Reshaping a minibinder against a Xanthomonadales thioesterase domain

An arginine stands in a loop just beyond a β-strand of the target, a thioesterase domain-containing protein from Xanthomonadales. Its positive charge marks one end of a site otherwise made mostly of strands. The binder, an 83-residue miniprotein, lays a strand of its own along the target's and rests its third helix on the adjoining sheet.

Target sequence: MTRVVFETVLEVRWRDLDAFNHVNNASYLGYIEEARVRWFKSLSHDWAGETAAPIMAAVAVNYRRPINWPETVRVELFAERIGGKSLTLGHRILAAGDEATLYCDGHTVLVWVDRGGQSVPLPENVRAACA

Starting binder: SEAALRELDRLADELGRRHPEAPELYRRMKAAVEAVRALGGDELAEEILLDIFRRALAEENQRVAIFNVGGESFVFVFPPRKN

Backbone model:
């Protein structure tokens, strides 16, 4: 249940920084979201969610080390908990060239909803990818 | 459930006592519990918020959590645990 289900590499952009050459805390969420969208795209022809879409019910980030520019990060995603209608998707953001450098870790709770906003079971392709 | 709501209140009070320097954190946690209470039995929302509070009690480093419920967003900034 803790194996990495997806990883991707992202370059830190200058616009992600605060005035002190630190990636703004909110930008970490953007990297995590990008990785998640890339993962969903890799799983399905209909990754855009024509019948059901994941909604972020919660996200948490533990800030371990500042990210400076220039930098390339690797975002790893892993399934922490698989529910009937929800997925707790863990994340780590690492230096792409140095696995020992951990910038942050945490998780996102996703709930799948239909077009009317009612929660629905996890799509089978998502469940299978996390097994 | 009423048991889950009582536990949420207990956890929020405990976290508030651990971070007396952050009274706004305590107010936000109590507001989030009331938002869940207003839903009247959303077990998933209860479980998610319980998990947020329990993980925050276990974490020593700065942690930020965002909880989205009922069209509202609650941002919790948990300071590092004091030694």
């Amino acid at each position: 249940m803790t194996r990495v289900v997806f990883e991707t590499v992202l370059e830190v952009r200058w616009r992600d920084l605060d005035a002190f050459n630190h990636v703004n805390n909110a930008s970490y969420l953007g990297y995590i979201e990008e990785a998640r969208v890339r993962w969903f795209k890799s799983l399905s022809h209909d990754w855009a969610g024509e019948t059901a879409a994941p909604i972020m019910a919660a996200v948490a980030v533990n800030y371990r080390r500042p990210i400076n520019w220039p930098e390339t990060v690797r975002v790893e995603l892993f399934a922490e908990r698989i529910g009937g209608k929800s997925l707790t998707l863990g994340h780590r953001i690492l230096a792409a060239g140095d696995e020992a450098t951990l910038y942050c870790d945490g998780h996102t709770v996703l709930v799948w909803v239909d077009r009317g906003g009612q929660s629905v079971p996890l799509p089978e392709n998502v469940r299978a990818a996390c097994a | 459930s009423e048991a889950a709501l009582r536990e949420l209140d207990r956890l929020a009070d405990e976290l508030g006592r651990r971070h007396p320097e952050a009274p706004e954190l305590y107010r936000r946690m109590k507001a989030a519990v009331e938002a869940v209470r207003a839903l009247g039995g959303d077990e998933l929302a209860e479980e998610i918020l319980l998990d947020i509070f329990r993980r925050a009690l276990a974490e020593e480093n700065q942690r930020v959590a965002i909880f989205n419920v009922g069209g509202e967003s609650f941002v919790f900034v948990f300071p590092p645990r004091k030694n």

Every structure and effect on binding described here is a plausible estimate from structure prediction, and none has been measured. Each step mutates the running best and is compared with it. The chains share several residue numbers, so target residues are always labelled as such.

Step 1. Tyrosine in place of Arg55, in the binder's third helix, is predicted to destabilize the complex greatly. The arginine forms a salt bridge with target Glu80 and lies against target His107, hydrogen-bonding to it. Tyrosine makes no lasting contact, probably because a rigid, neutral ring supplies neither the reach nor the charge. Arg55 stays.

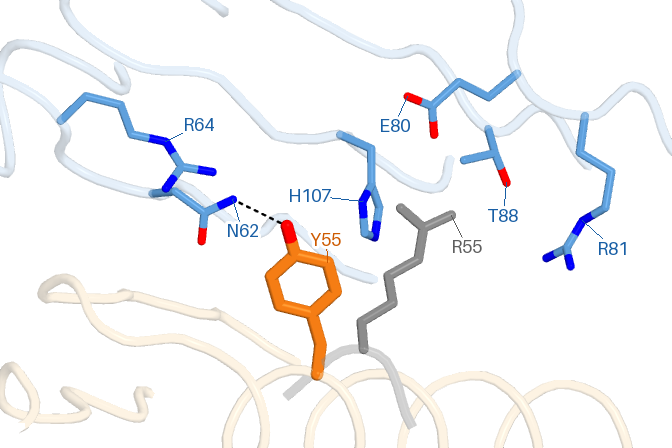
Tyrosine (orange) in place of Arg55 (gray), with target residues in blue, including Glu80 and His107. The close-ups each come from a single predicted structure, whose polar contacts are dashed; the discussion ignores those that don't recur across predictions.

Step 2. With tyrosine in place of Arg63, on the binder's first strand, predicted binding is sharply reduced. Arginine leans on target Asn62 and hydrogen-bonds to it, whereas the ring meets target Ala60 instead. Binder Leu44 gains contact with target Ser86, and binder Glu47 pairs with target Arg81, but these evidently do not compensate. The ring may fit poorly where a flexible chain lay, and the mutation is dropped.

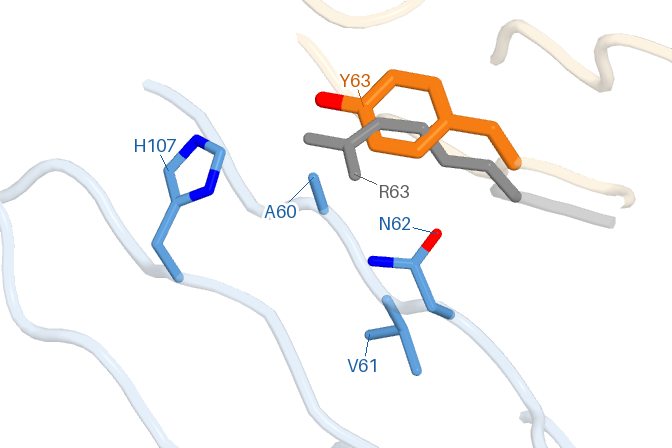
Tyrosine in place of Arg63, near target Ala60 and Asn62.

Step 3. Glutamate in place of Val64, the next strand residue, leaves predicted binding essentially unchanged. It preserves valine's backbone pairing with target Val61 and its contact with target Tyr63, and adds a hydrogen bond to that tyrosine. Binder Glu59 meanwhile stops resting against target Asn62. The new bond may merely repay the cost of drawing a carboxylate out of water. Valine is retained.

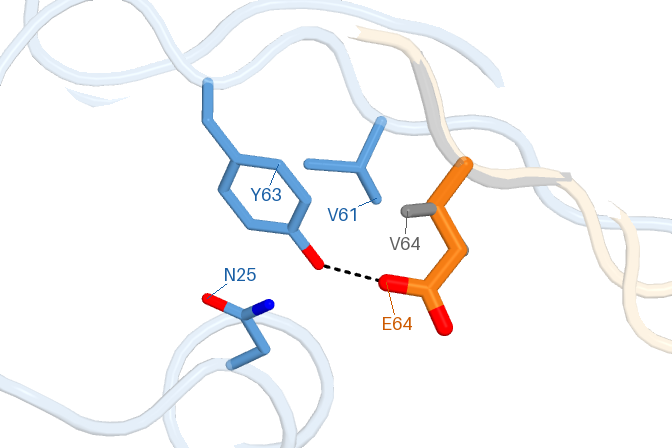
Glutamate in place of Val64, beside target Val61 and Tyr63.

Step 4. Predicted binding is also about the same with glutamate in place of Arg63. The new residue still lies against target Asn62, and hydrogen bonds involving backbone atoms now link it to target Asn62 and Tyr63. Binder Asn61 and Gln62 gain similar bonds to target Asn62, while Arg55 loses its hydrogen bond to target His107 and Glu59 loses its hold on target Asn62 and Arg64. Gains and losses seem to cancel, and a positive charge appears dispensable here. The running best is still the starting design.

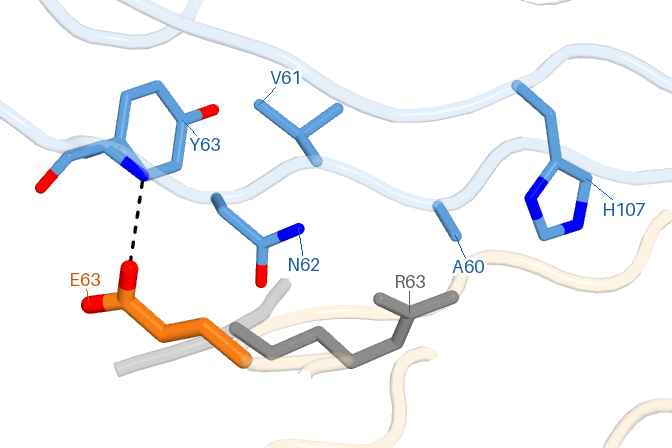
Glutamate in place of Arg63, with target Asn62 and Tyr63.

Step 5. Asparagine in place of Glu59, in the loop between the binder's helix and strand, is predicted to destabilize the complex. Glutamate forms a salt bridge with target Arg64 and rests against target Asn62. The shorter, neutral amide only grazes that asparagine and cannot pair charges with the arginine. This likely explains the decline, despite a new salt bridge from binder Glu47 to target Arg81. The mutation is not kept.

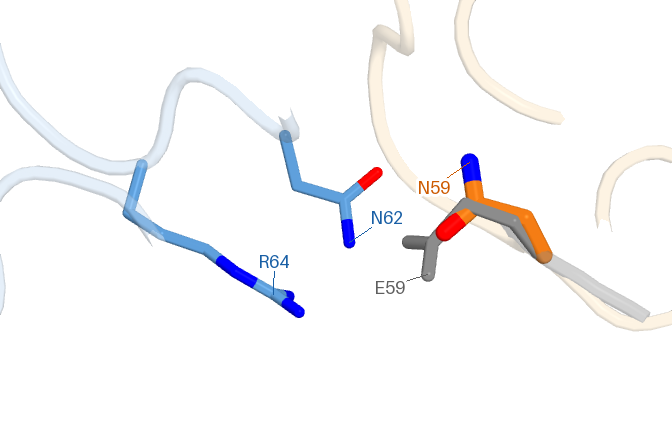
Asparagine in place of Glu59, near target Asn62 and Arg64.

Step 6. Aspartate in place of Glu59, methionine in place of Arg63 and leucine in place of Val64 are together predicted to stabilize the complex. Aspartate keeps the salt bridge to target Arg64 and hydrogen-bonds to target Asn62. Methionine lies along that asparagine, without arginine's hydrogen bond. Leucine maintains valine's contacts and extends to target Leu29, plausibly burying more nonpolar surface. Binder Asn61 and Gln62 gain hydrogen bonds to target Arg64 and Asn25, respectively, while Leu44 leaves target Val111. No single mutation can be credited, and all three enter the running best.

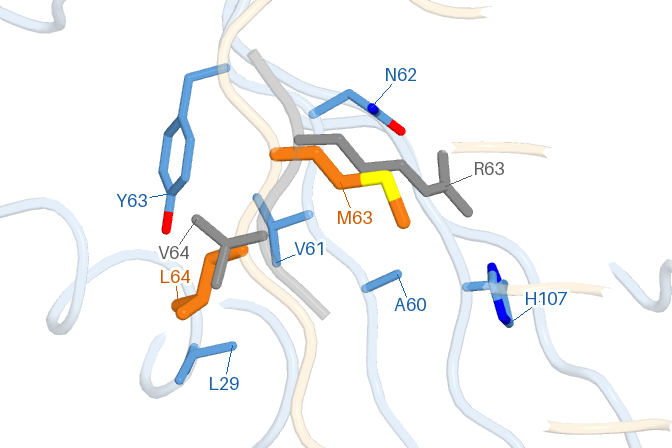
Leucine in place of Val64 and methionine in place of Arg63, with target Leu29, Asn62 and Tyr63.

Step 7. Alanine in place of Phe67, farther along the strand, reduces predicted binding. Either side chain only brushes target Ala57 and Ala58, so the direct contacts do not explain the result. Binder Ile48 gains contact with target Ala58, and Leu64 loses target Leu29. Perhaps the ring supports the binder's own fold and thereby positions the strand. Phenylalanine remains.

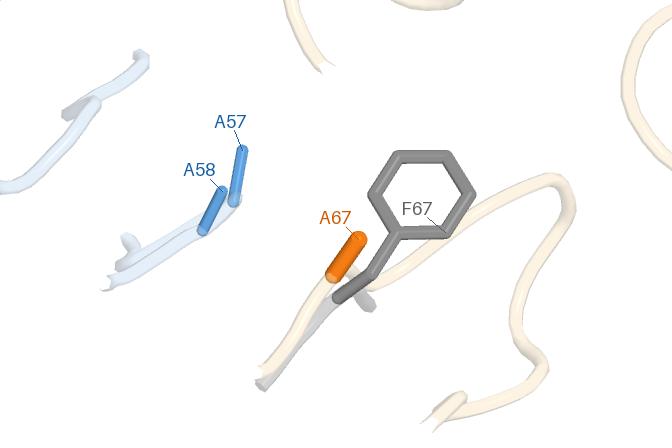
Alanine in place of Phe67, opposite target Ala57 and Ala58.

Step 8. Alanine in place of helix residue Glu47, with threonine in place of both Leu64 and Ile66, is predicted to destabilize the complex severely. Alanine gives up the salt bridge that Glu47 makes with target Arg81 in the running best. Both threonines keep their backbone pairing, but Thr64 loses target Leu29 while gaining a hydrogen bond to target Tyr63, and Thr66 loses isoleucine's packing against target Val59. Hydrogen bonds from binder Asp59, Asn61 and Gln62 also disappear. Small polar side chains probably cover this nonpolar surface poorly, though the blame cannot be divided. None is carried forward.

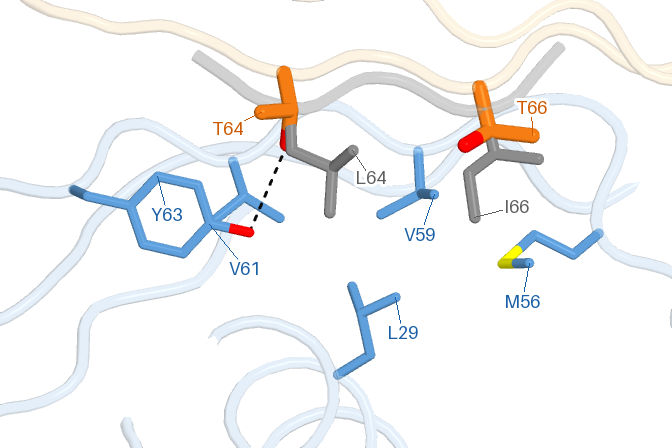
Threonine in place of Leu64 and Ile66, with target Leu29, Val59 and Tyr63.

Step 9. Predicted binding is greatly reduced by tyrosine in place of Ala65, in mid-strand. Alanine's methyl group sits against target Ala60, while tyrosine only skims target Ala58 and Val59, and the binder settles in a different position. Its helix gains contacts with target Gly83, Gly84 and Val111, but Arg55 loses its hydrogen bond to target His107, and Asp59 and Asn61 lose their bonds to target Arg64. The ring seems too large for the space, and alanine stays.

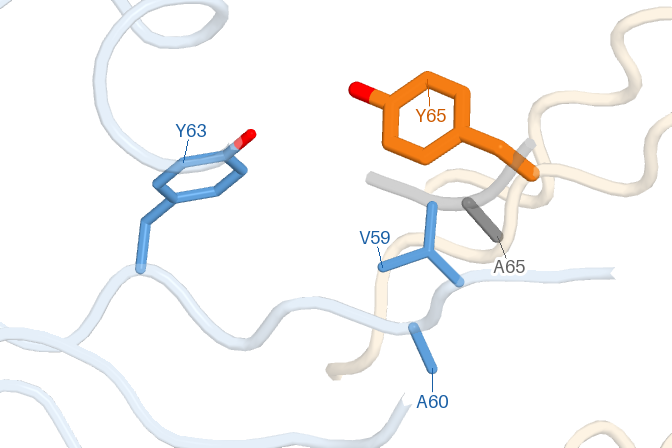
Tyrosine in place of Ala65, near target Val59 and Ala60.

Step 10. Serine in place of Asp59, lysine in place of Asn61 and isoleucine in place of Ala65 are jointly predicted to destabilize the complex strongly. In the loop, serine still hydrogen-bonds to target Asn62 but forfeits the salt bridge. Lysine lies against target Arg64 without asparagine's hydrogen bond, bringing like charges together. Isoleucine still meets target Ala60, yet binder Gln62 and Leu64 lose packing against target Tyr63 and Leu29, respectively. Charge, crowding or both could be responsible, and the set is discarded.

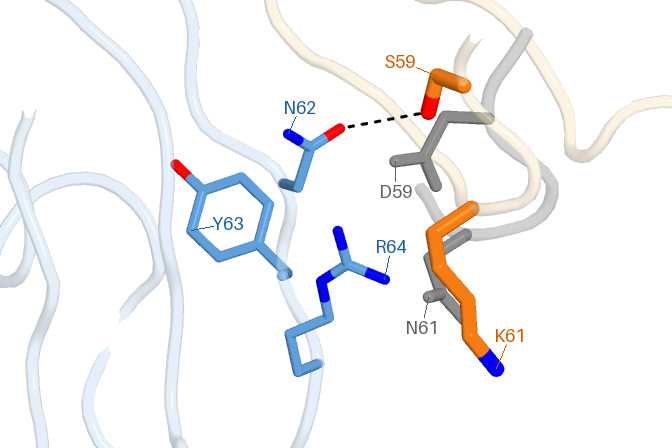
Lysine in place of Asn61 and serine in place of Asp59, with target Asn62 and Arg64.

Step 11. With isoleucine in place of Arg55, tyrosine in place of Asp59 and threonine in place of Asn61, predicted binding is reduced. Isoleucine hardly reaches target His107 and has no charge for target Glu80. Tyrosine rests on target Asn62, and threonine bonds to the backbone of target Tyr63, so neither engages target Arg64. A new salt bridge from binder Asp51 to target Arg81 may soften the loss of these charge pairs. The running best stands.

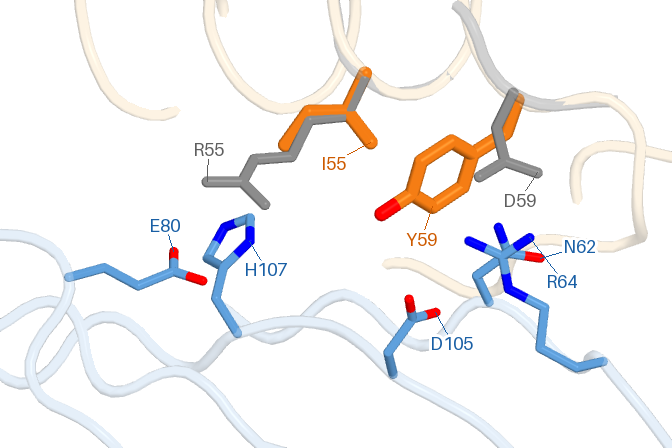
Tyrosine in place of Asp59 and isoleucine in place of Arg55, with target Asn62, Arg64, Glu80 and His107.

Step 12. Glutamate in place of Asp59, aspartate in place of Asn61 and threonine in place of Leu64 reduce predicted binding by a wide margin. Both acids form salt bridges with target Arg64, although the hydrogen bond from position 59 to target Asn62 is gone. Threonine keeps only the backbone pairing with target Val61, and binder Gln62 lets go of target Asn25 and Tyr63. Extra charge pairing apparently cannot replace the lost packing and hydrogen bonds, though no mutation is isolated. All are set aside.

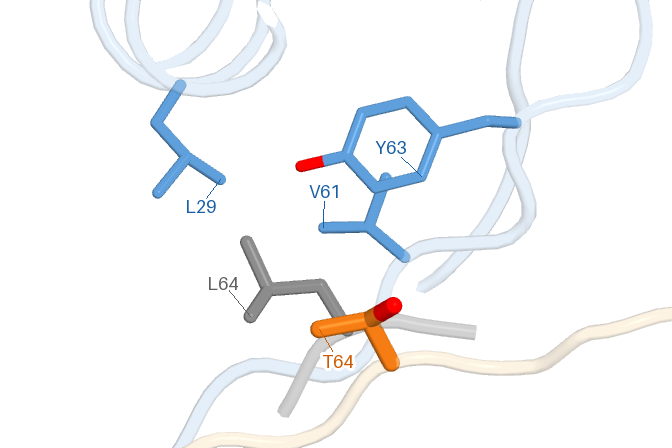
Threonine in place of Leu64, with target Leu29, Val61 and Tyr63.

Step 13. Histidine in place of Asn61, in the binder's loop, improves predicted binding. Like asparagine, it hydrogen-bonds to target Arg64, but it also lies against that residue. A flat imidazole ring suits arginine's flat guanidinium group, and the added contact seems to outweigh the loss of the hydrogen bond from binder Asp59 to target Asn62. His61 joins the running best.

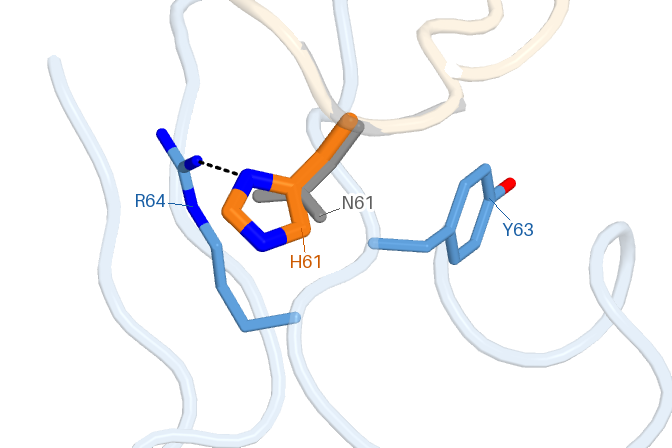
Histidine in place of Asn61, beside target Tyr63 and Arg64.

Step 14. Methionine in place of Asn68, toward the far end of the strand, is predicted to destabilize the complex. Both residues pair with target Ala57 through the backbone and rest against it. Asparagine also hydrogen-bonds to the backbone of target Met56, which methionine exchanges for nonpolar contact. That likely leaves a polar backbone group without its partner. Asn68 is retained.

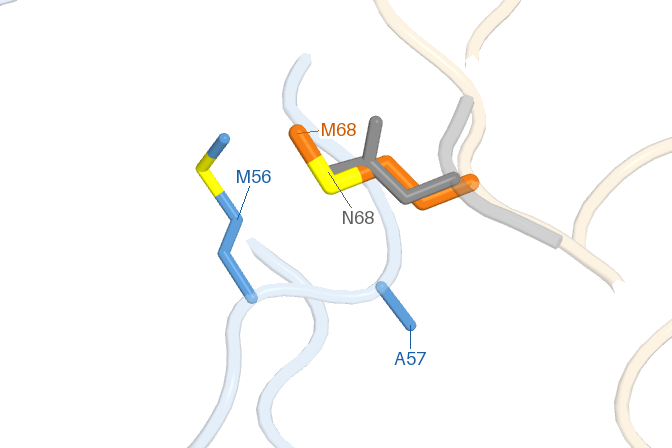
Methionine in place of Asn68, with target Met56 and Ala57.

Step 15. Phenylalanine in place of Ala65 leaves predicted binding much reduced. The ring keeps contact with target Ala60, but in the binder's helix Leu44 parts from target Ser86 and Arg55 loses its hydrogen bond to target His107. As with tyrosine, bulk here appears to disturb contacts some distance away. The mutation is dropped.

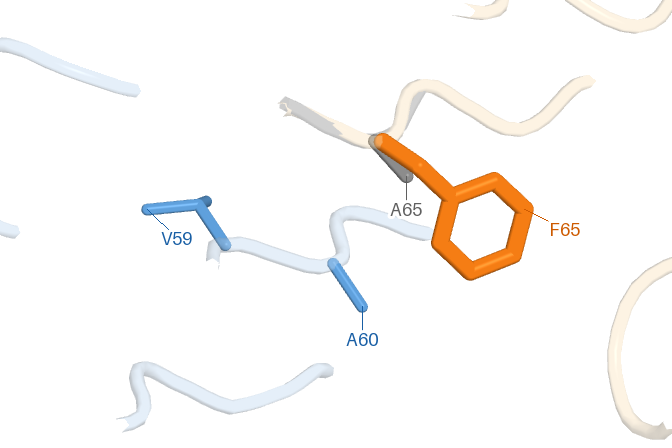
Phenylalanine in place of Ala65, near target Val59 and Ala60.

Step 16. Leucine in place of Ile48, in the third helix, is predicted to destabilize the complex. It keeps isoleucine's contact with target Val109 and adds target Ala57 and Ala58. Binder Ile66 also reaches target Met56, while Leu44 loses target Ser86. These contacts do not readily explain the decline, though the different branching may alter how the helix sits. Isoleucine stays.

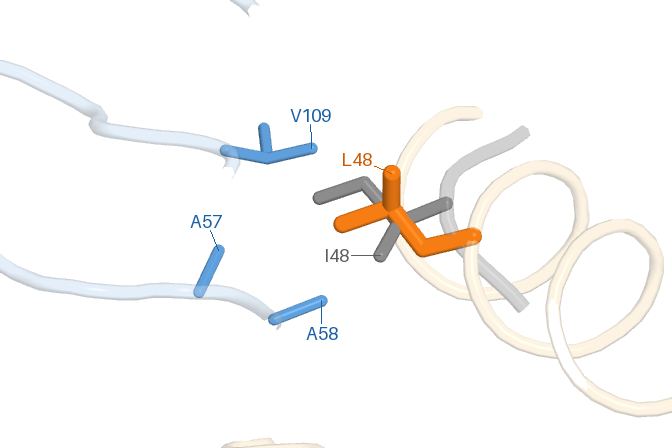
Leucine in place of Ile48, with target Ala57, Ala58 and Val109.

The best design overall comes from step 13 and differs from the start by Asp59, His61, Met63 and Leu64. Its predicted binding is improved over the starting design, and its interface is modelled with confidence.

Final binder: SEAALRELDRLADELGRRHPEAPELYRRMKAAVEAVRALGGDELAEEILLDIFRRALADEHQMLAIFNVGGESFVFVFPPRKN

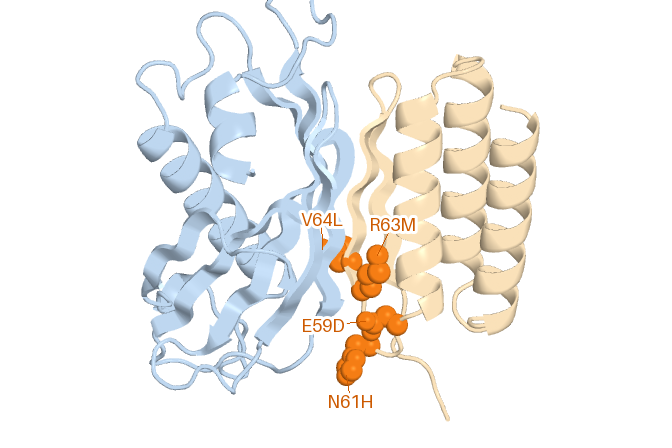
The final complex, with the target pale blue, the binder pale orange and the side chains that differ from the start as orange spheres.

The predictions favor a binder strand that pairs with target Ala57, Val59 and Val61, with side chains matched to each stretch. The preferred design has leucine at 64 reaching target Leu29 and Tyr63, isoleucine at 66 over target Val59, and asparagine at 68 bonding to the backbone of target Met56. Position 65, opposite target Ala60, does best as alanine. Position 63 accepts flexible chains of differing charge along target Asn62, and Phe67 is worth keeping despite its slight contact.

Around the strand, the predictions favor an acid at 59 and histidine at 61 for target Arg64, with Gln62 bonding to target Asn25 and Tyr63. In the helix they favor arginine at 55 for target Glu80 and His107, and isoleucine at 48 against target Val109. They argue against tyrosine at 55 or 63, aromatic rings at 65 and a neutral residue at 59. Threonine at 64 or 66 and lysine at 61 also look unpromising, though each was tried only alongside other mutations.